Nanobody variants against a DinB-like domain protein

The nanobody covers a mostly helical surface of its target, a DinB-like domain-containing protein from Bacteroidota. The patch is rich in aromatic side chains and histidines, with a few charged residues among them and smaller contributions from loop and strand.

Target sequence: MNLVHAPFYQGYVDLVKGDLEEELKHQISEISVLINNIPEEKWNNRYEKGKWSVAQVMQHCIDTERIMAFRALSLARGESAALPGFSENDYAAASEYSRQDKAKMAEEFYHLRKSHLSLFQSMPEKILKKEGEADGHAISISSLWYIIAGHWKHHQKVLKERYF

Starting nanobody (VHH, 118 residues): EVQLLESGGGEVQPGGSLRLSCAASGFTFSSFDMHWYRQAPGKQREWVSTINKKGKIWYAESVKGRFTISRDNAKNTLYLQMSSLRAEDTAVYYCARPDDDFFESFVWGQGTLVTVKP

Backbone model:
Amino acid sequence: MNLVHAPFYQGYVDLVKGDLEEELKHQISEISVLINNIPEEKWNNRYEKGKWSVAQVMQHCIDTERIMAFRALSLARGESAALPGFSENDYAAASEYSRQDKAKMAEEFYHLRKSHLSLFQSMPEKILKKEGEADGHAISISSLWYIIAGHWKHHQKVLKERYF
Amino acid sequence: EVQLLESGGGEVQPGGSLRLSCAASGFTFSSFDMHWYRQAPGKQREWVSTINKKGKIWYAESVKGRFTISRDNAKNTLYLQMSSLRAEDTAVYYCARPDDDFFESFVWGQGTLVTVKP
Repeated sequence: MNLVHAPFYQGYVDLVKGDLEEELKHQISEISVLINNIPEEKWNNRYEKGKWSVAQVMQHCIDTERIMAFRALSLARGESAALPGFSENDYAAASEYSRQDKAKMAEEFYHLRKSHLSLFQSMPEKILKKEGEADGHAISISSLWYIIAGHWKHHQKVLKERYF
Repeated sequence: EVQLLESGGGEVQPGGSLRLSCAASGFTFSSFDMHWYRQAPGKQREWVSTINKKGKIWYAESVKGRFTISRDNAKNTLYLQMSSLRAEDTAVYYCARPDDDFFESFVWGQGTLVTVKP
């Protein structure tokens, strides 16, 4: 599939080794298992001063998925305007008020991904190839879905290697 | 402490050339993808070029064929050779390295101003 995205997304895209749809489905159980296995005492841990807590990393992944899926929806519906970027740090800081427990965040992710999988499955190849502009970069709908999957894989690795 | 220090900016006539440098310290330079961005007055920062740690190179369409990115891992330095400069290339140019945890977030330099006279 032809992928169009900024070079800095390539690291996320490359983490998706197999079929994209199968990866999106598999992540439902993989991420639920990951969240449930995080000890409660570690949920607010940071691996270093100035880094995000585990909760913030998880919220960032959920926020990023929502934004990338919104971009995919917008382009699929014919939006021609350039789509805005977002500040990951501002979003992480602003989300501290919500401080969801593990179980509620796992539930949020489950429903979010089920909805997004349905959206992905509604898009034929000709739609997945459509391109637009987001955060100042050309991007294809196909790349947005790869980025969702790869971004989650990347942060799972960050959690395992640096937080646990 | 990670530091990125750009230099080589200045005033130039249309059609002219400049070479920008970014001196990097405080990290293993050869292990990171490196980027150039620019920001024109009143505009959002825009991506210009990338060279990854394996040497693969990307350019924004607006600069393709006119700009050349390179790196010298022995000197911990990133370069941008700019030629055939146009008024729309006037901007502050920033060197950027990916964040430790997030590929789409960056550590930024202070920037170096390039002014292409009308």

Numbering runs sequentially along each chain and follows no antibody scheme. All structures are computed, and every effect on binding is a prediction model's judgment of the interface, not a measurement.

At the start, the binder's framework residues W47 and W58 and its CDR2 residue T50 gather around target P7, with W47 also touching target H137. The rest of the interface comes from CDR3. Binder D100 and D101 form salt bridges with target K51 and R162, respectively. Binder F102 lies against target W52, H60 and H155, and binder F103 against target G11, Y12 and H154. Further along the loop, E104 meets target F8 and Y12, and F106 also rests on F8. Each swap is made in the working design, meaning the best variant so far, and is compared with it.

Trial 1. S105I improves the modelled interface greatly. The serine at this CDR3 position only grazes target E88, whereas isoleucine packs against both E88 and target W52. Binder D101 also picks up a contact with target V158. The larger, nonpolar side chain probably fills space beside the tryptophan ring that serine leaves empty. S105I enters the working design.

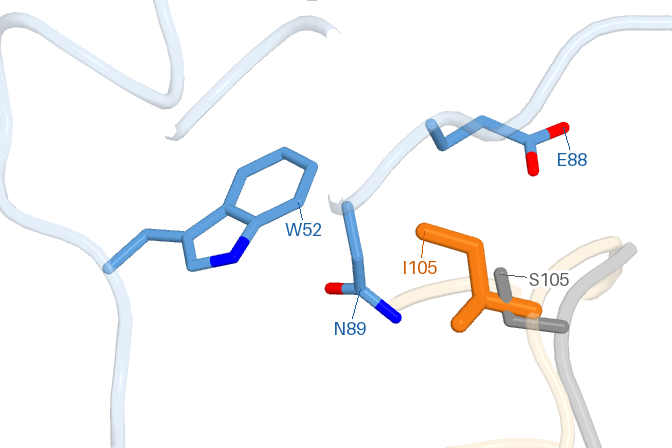
S105I beside target W52, E88 and N89, with the old side chain in gray, the new one in orange and target residues in blue. The close-ups each come from a single predicted structure, whose polar contacts are dashed; the discussion ignores those that don't recur across predictions.

Trial 2. F103S brings a large predicted loss. Serine keeps the backbone hydrogen bond to target Y12 and adds hydrogen bonds to Y12 and to the backbone of target F8, but the ring's packing against target G11, Y12 and H154 is gone. Binder D100 also loses its backbone hydrogen bond to target R162. The new polar contacts seem a poor exchange for a broad aromatic face, and F103 stays.

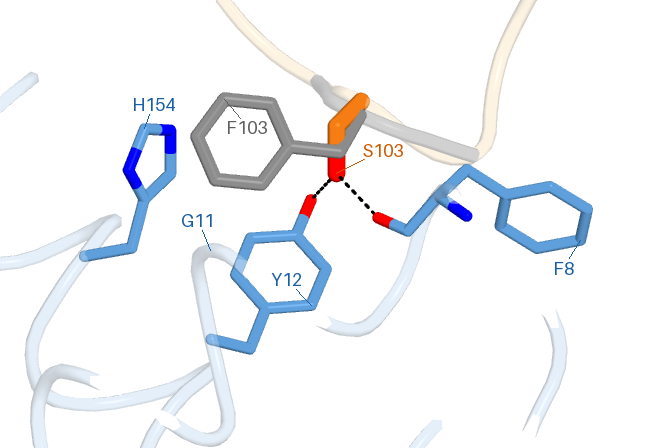
F103S with target F8, G11, Y12 and H154.

Trial 3. With F103I, the modelled interface deteriorates sharply. Isoleucine retains all of phenylalanine's partners and also touches target F8, while the backbone bond from binder D100 to target R162 again drops out. The contacts alone do not explain so large a loss. A plausible reading is that a branched aliphatic group fits this surface less closely than a flat ring. The working design is unchanged.

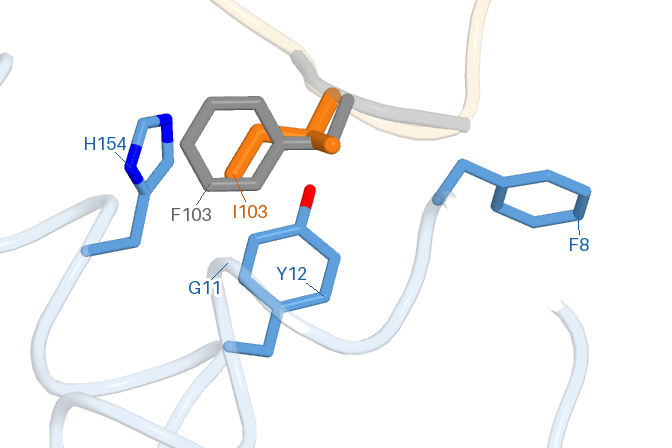
F103I with target F8, G11, Y12 and H154.

Trial 4. F102E gives a predicted loss. Phenylalanine sits among the rings of target W52, H60 and H155. Glutamate still lies against H60 and hydrogen-bonds to target Y12, H60, H151 and H155, but it gives up the packing on W52 and H155 and brings a negative charge near target E88. Binder E104 also loses a hydrogen bond that it makes to H151 in the working design. Reduced packing and charge repulsion probably outweigh the new bonds, and F102 is retained.

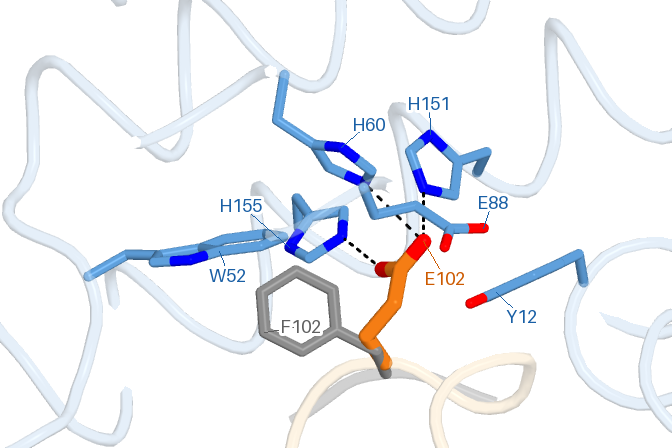
F102E among target Y12, W52, H60, E88, H151 and H155.

Trial 5. F103W yields a predicted gain. Like phenylalanine, tryptophan covers target G11, Y12 and H154 and bonds through its backbone to Y12. No new partner accounts for the gain, though the larger indole may cover the same patch more fully. The backbone bond from binder D100 to target R162 disappears here too, so its loss is unlikely to be the main cause of the results in trials 2 and 3. The working design now carries F103W/S105I.

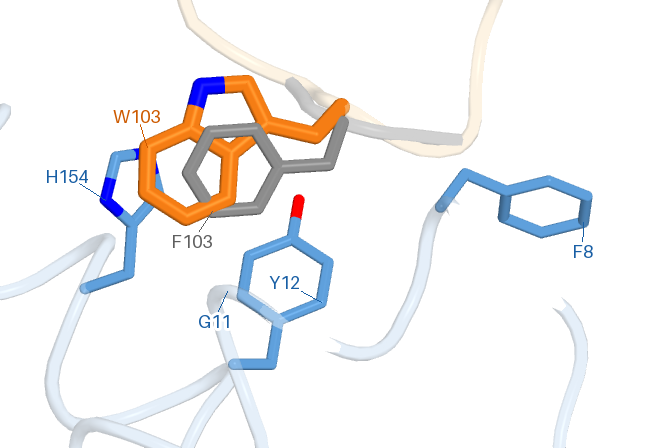
F103W with target F8, G11, Y12 and H154.

Trial 6. D101P causes a large predicted loss. The aspartate forms a salt bridge with target R162 and both touches and hydrogen-bonds to target Y47. Proline keeps only the contact with target V158 and the backbone hydrogen bond to target H154. Next door, binder D100 loses its salt bridge with target K51. Removing the carboxylate is the likely cost, although proline's rigid backbone may contribute. D101 stays.

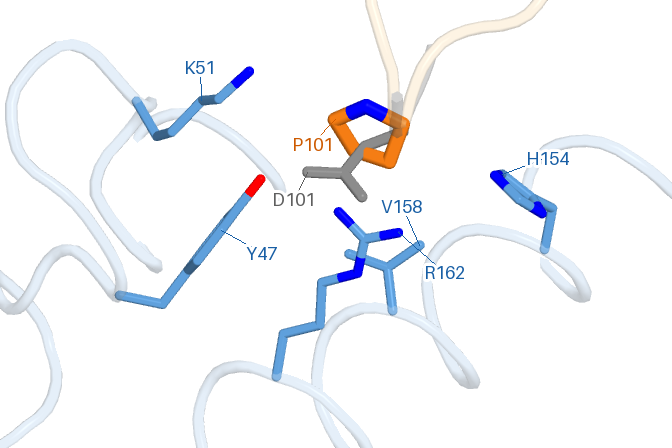
D101P with target Y47, K51, H154, V158 and R162.

Trial 7. F106M leaves the modelled interface essentially unchanged. Methionine rests on target F8 as phenylalanine does, which suggests that a flexible nonpolar chain can stand in for a ring at this end of CDR3. With no clear gain, the working design keeps F106.

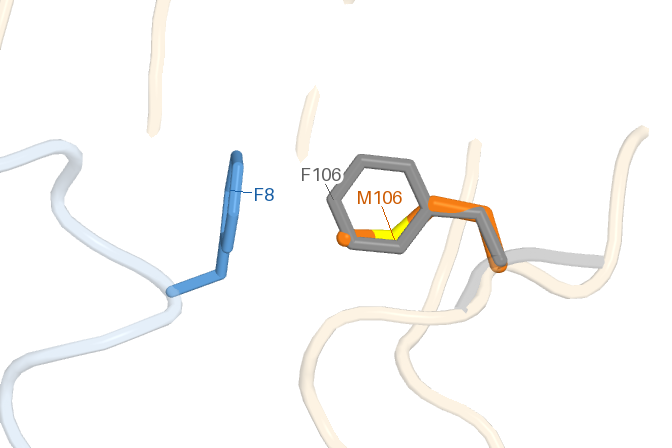
F106M beside target F8.

Trial 8. I105D makes the modelled interface much worse. Isoleucine's packing against target W52 and E88 vanishes, and aspartate places its carboxylate close to that of E88. The swap appears to cost twice, by removing nonpolar contact and by pairing like charges. It is not carried forward.

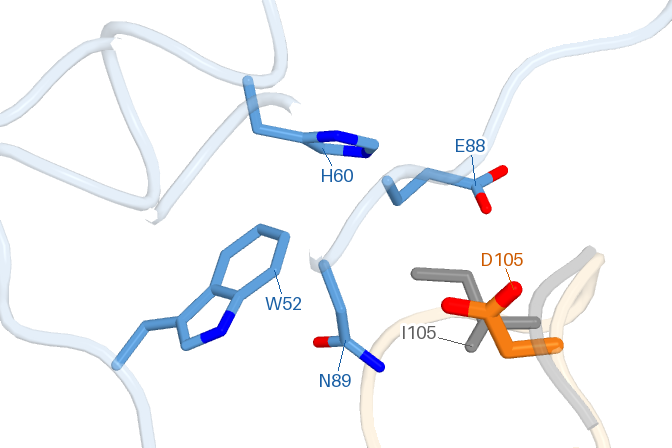
I105D with target W52, H60, E88 and N89.

Trial 9. I105V results in a predicted loss. Valine, one carbon smaller than isoleucine, still touches target E88 but no longer reaches target W52. Since both side chains are branched and nonpolar, the comparison points to reach as the useful property of isoleucine, which remains in place.

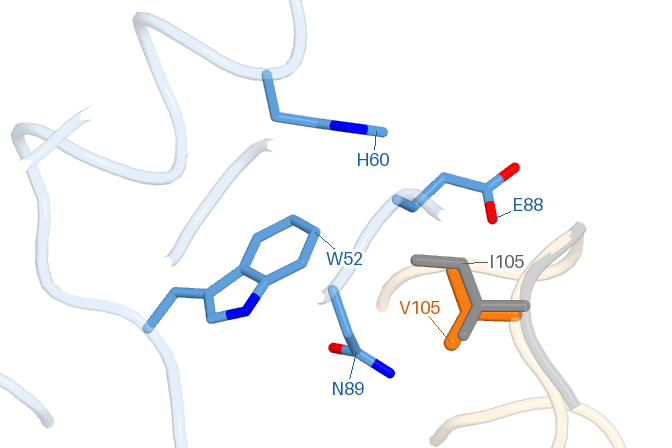
I105V with target W52, H60, E88 and N89.

Trial 10. After E104L, the modelled interface deteriorates heavily. In the working design, this glutamate lies against target F8 and Y12 and hydrogen-bonds to target Y12, H60 and H151, despite the nearby charge of target E88. Leucine keeps the packing and adds target Y9, but cannot make those bonds. Elsewhere, binder D101 stops packing against target Y47, binder F102 loses target H60, and the salt bridge to target K51 passes from binder D100 to D99. The glutamate's bonds may therefore help position the whole loop. E104 is kept.

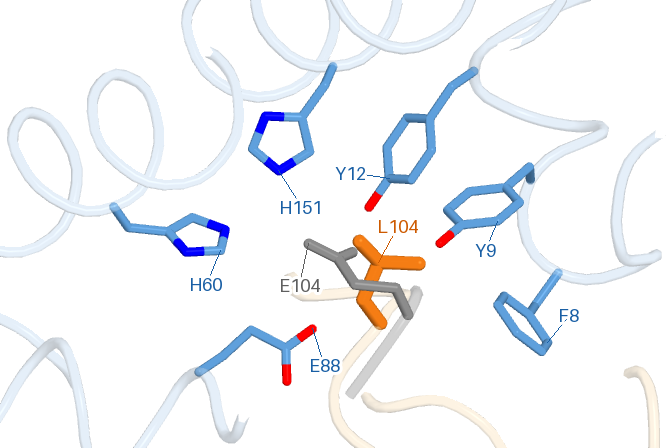
E104L among target F8, Y9, Y12, H60, E88 and H151.

Trial 11. E104M produces a large predicted loss. Methionine contacts target Y9, Y12 and H151, but leaves target F8 and replaces none of the glutamate's hydrogen bonds. The neighboring binder contacts shift just as they do with leucine. That two differently shaped nonpolar residues fare so badly suggests that this site calls for a hydrogen-bond acceptor. The working design stands.

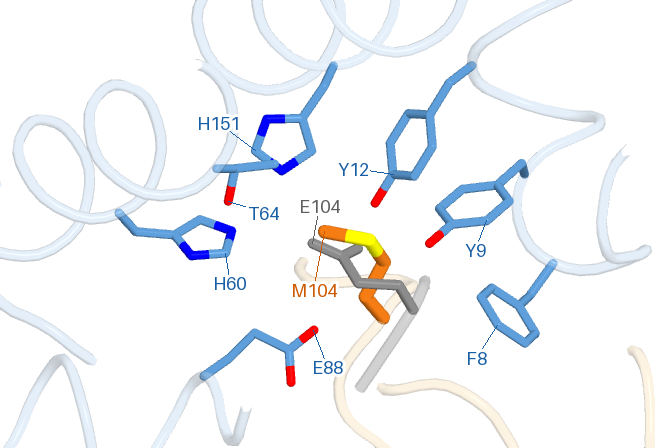
E104M among target F8, Y9, Y12, H60, E88 and H151.

Trial 12. The modelled interface deteriorates with F106P. Proline loses the contact with target F8 and finds no stable partner in its place. Binder E104 gains a contact with target Y9, while binder D100 loses its salt bridge to target K51. Given that methionine is tolerated here, the cost may come from reduced cover of F8, from proline's constraint on the loop, or from both. F106 stays.

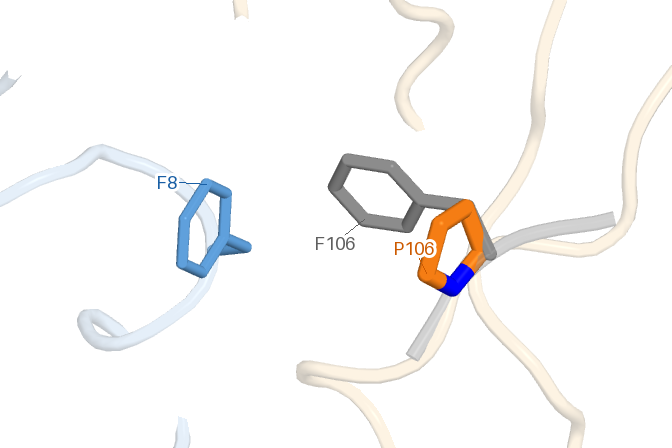
F106P beside target F8.

Trial 13. W103T leads to a steep predicted loss. Threonine offers a hydrogen bond to target Y12 in place of tryptophan's backbone bond and its packing across target G11, Y12 and H154. Binder E104 gains a backbone bond to Y12 but comes away from target F8, and binder D99 replaces D100 as the partner of target K51. As with serine, a small polar residue seems unable to cover the patch. W103 is retained.

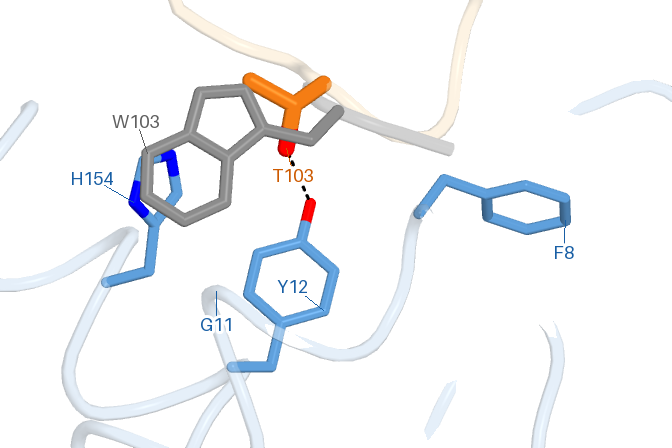
W103T with target F8, G11, Y12 and H154.

Trial 14. With W103P, the modelled interface deteriorates severely. Proline touches only target Y12, leaving target G11 and H154, and the backbone hydrogen bond to Y12 is lost. Its small ring probably cannot span the surface that the indole covers, and may also distort the backbone. The swap is dropped.

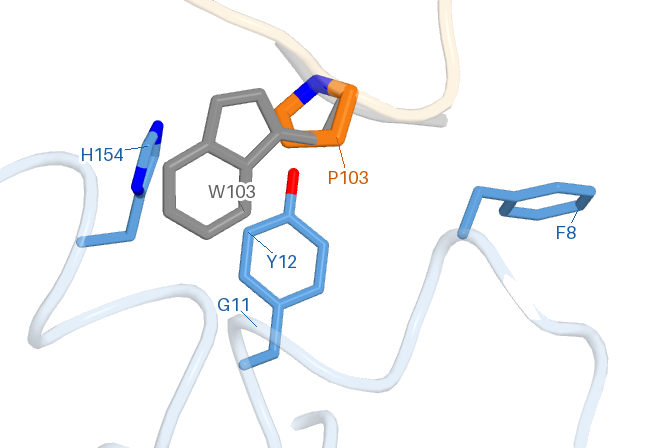
W103P with target F8, G11, Y12 and H154.

Trial 15. W103E registers a large predicted loss. Glutamate preserves both the packing and the backbone hydrogen bond at target Y12, but loses target G11 and H154. Holding Y12 is apparently not enough when a narrow, charged side chain replaces a broad ring. The working design keeps W103.

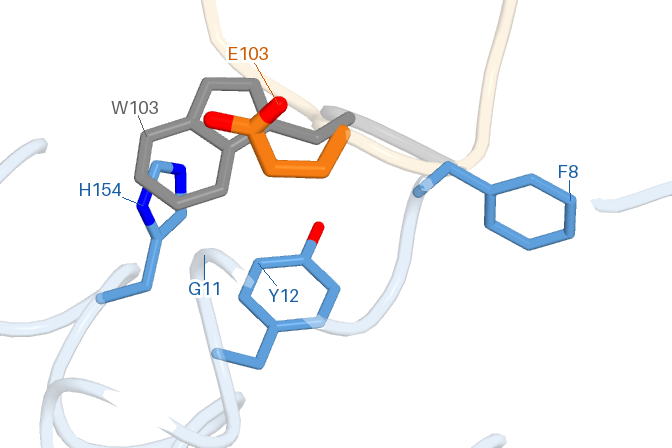
W103E with target F8, G11, Y12 and H154.

The best design overall is F103W/S105I. Its interface is predicted with confidence and is a large modelled improvement on the start.

Final sequence: EVQLLESGGGEVQPGGSLRLSCAASGFTFSSFDMHWYRQAPGKQREWVSTINKKGKIWYAESVKGRFTISRDNAKNTLYLQMSSLRAEDTAVYYCARPDDDFWEIFVWGQGTLVTVKP

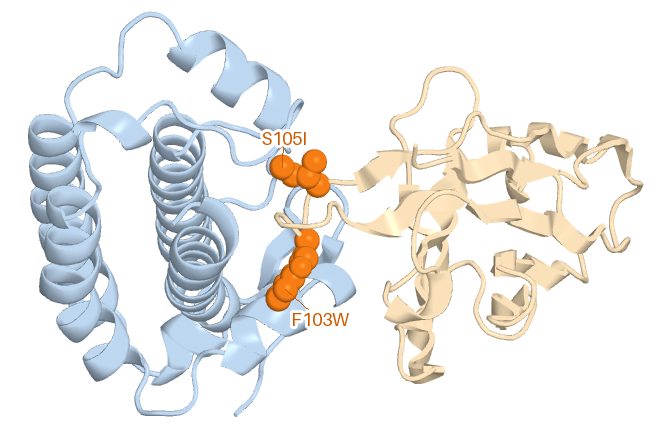
The whole final complex, with the target in pale blue, the binder in pale orange and the F103W/S105I side chains as orange spheres.

The predictions favor a binder that engages this target through CDR3 positions 101 to 105, alongside framework and CDR2 contacts around target P7 that these trials leave untested. Binder position 103 does best with a broad aromatic ring over target G11, Y12 and H154, with tryptophan ahead of phenylalanine and every nonaromatic residue tried far behind. Position 105 favors a nonpolar side chain long enough to reach target W52, and position 102 prefers phenylalanine to glutamate. Position 106 accepts either phenylalanine or methionine against target F8.

Acidic residues are favored at binder 101, facing target Y47 and R162, and at binder 104, bonded to target Y12, H60 and H151. The predictions argue against adding further negative charge near target E88 from positions 102 or 105, against trading the hydrogen bonds at 104 for nonpolar packing, and against proline at 101, 103 or 106.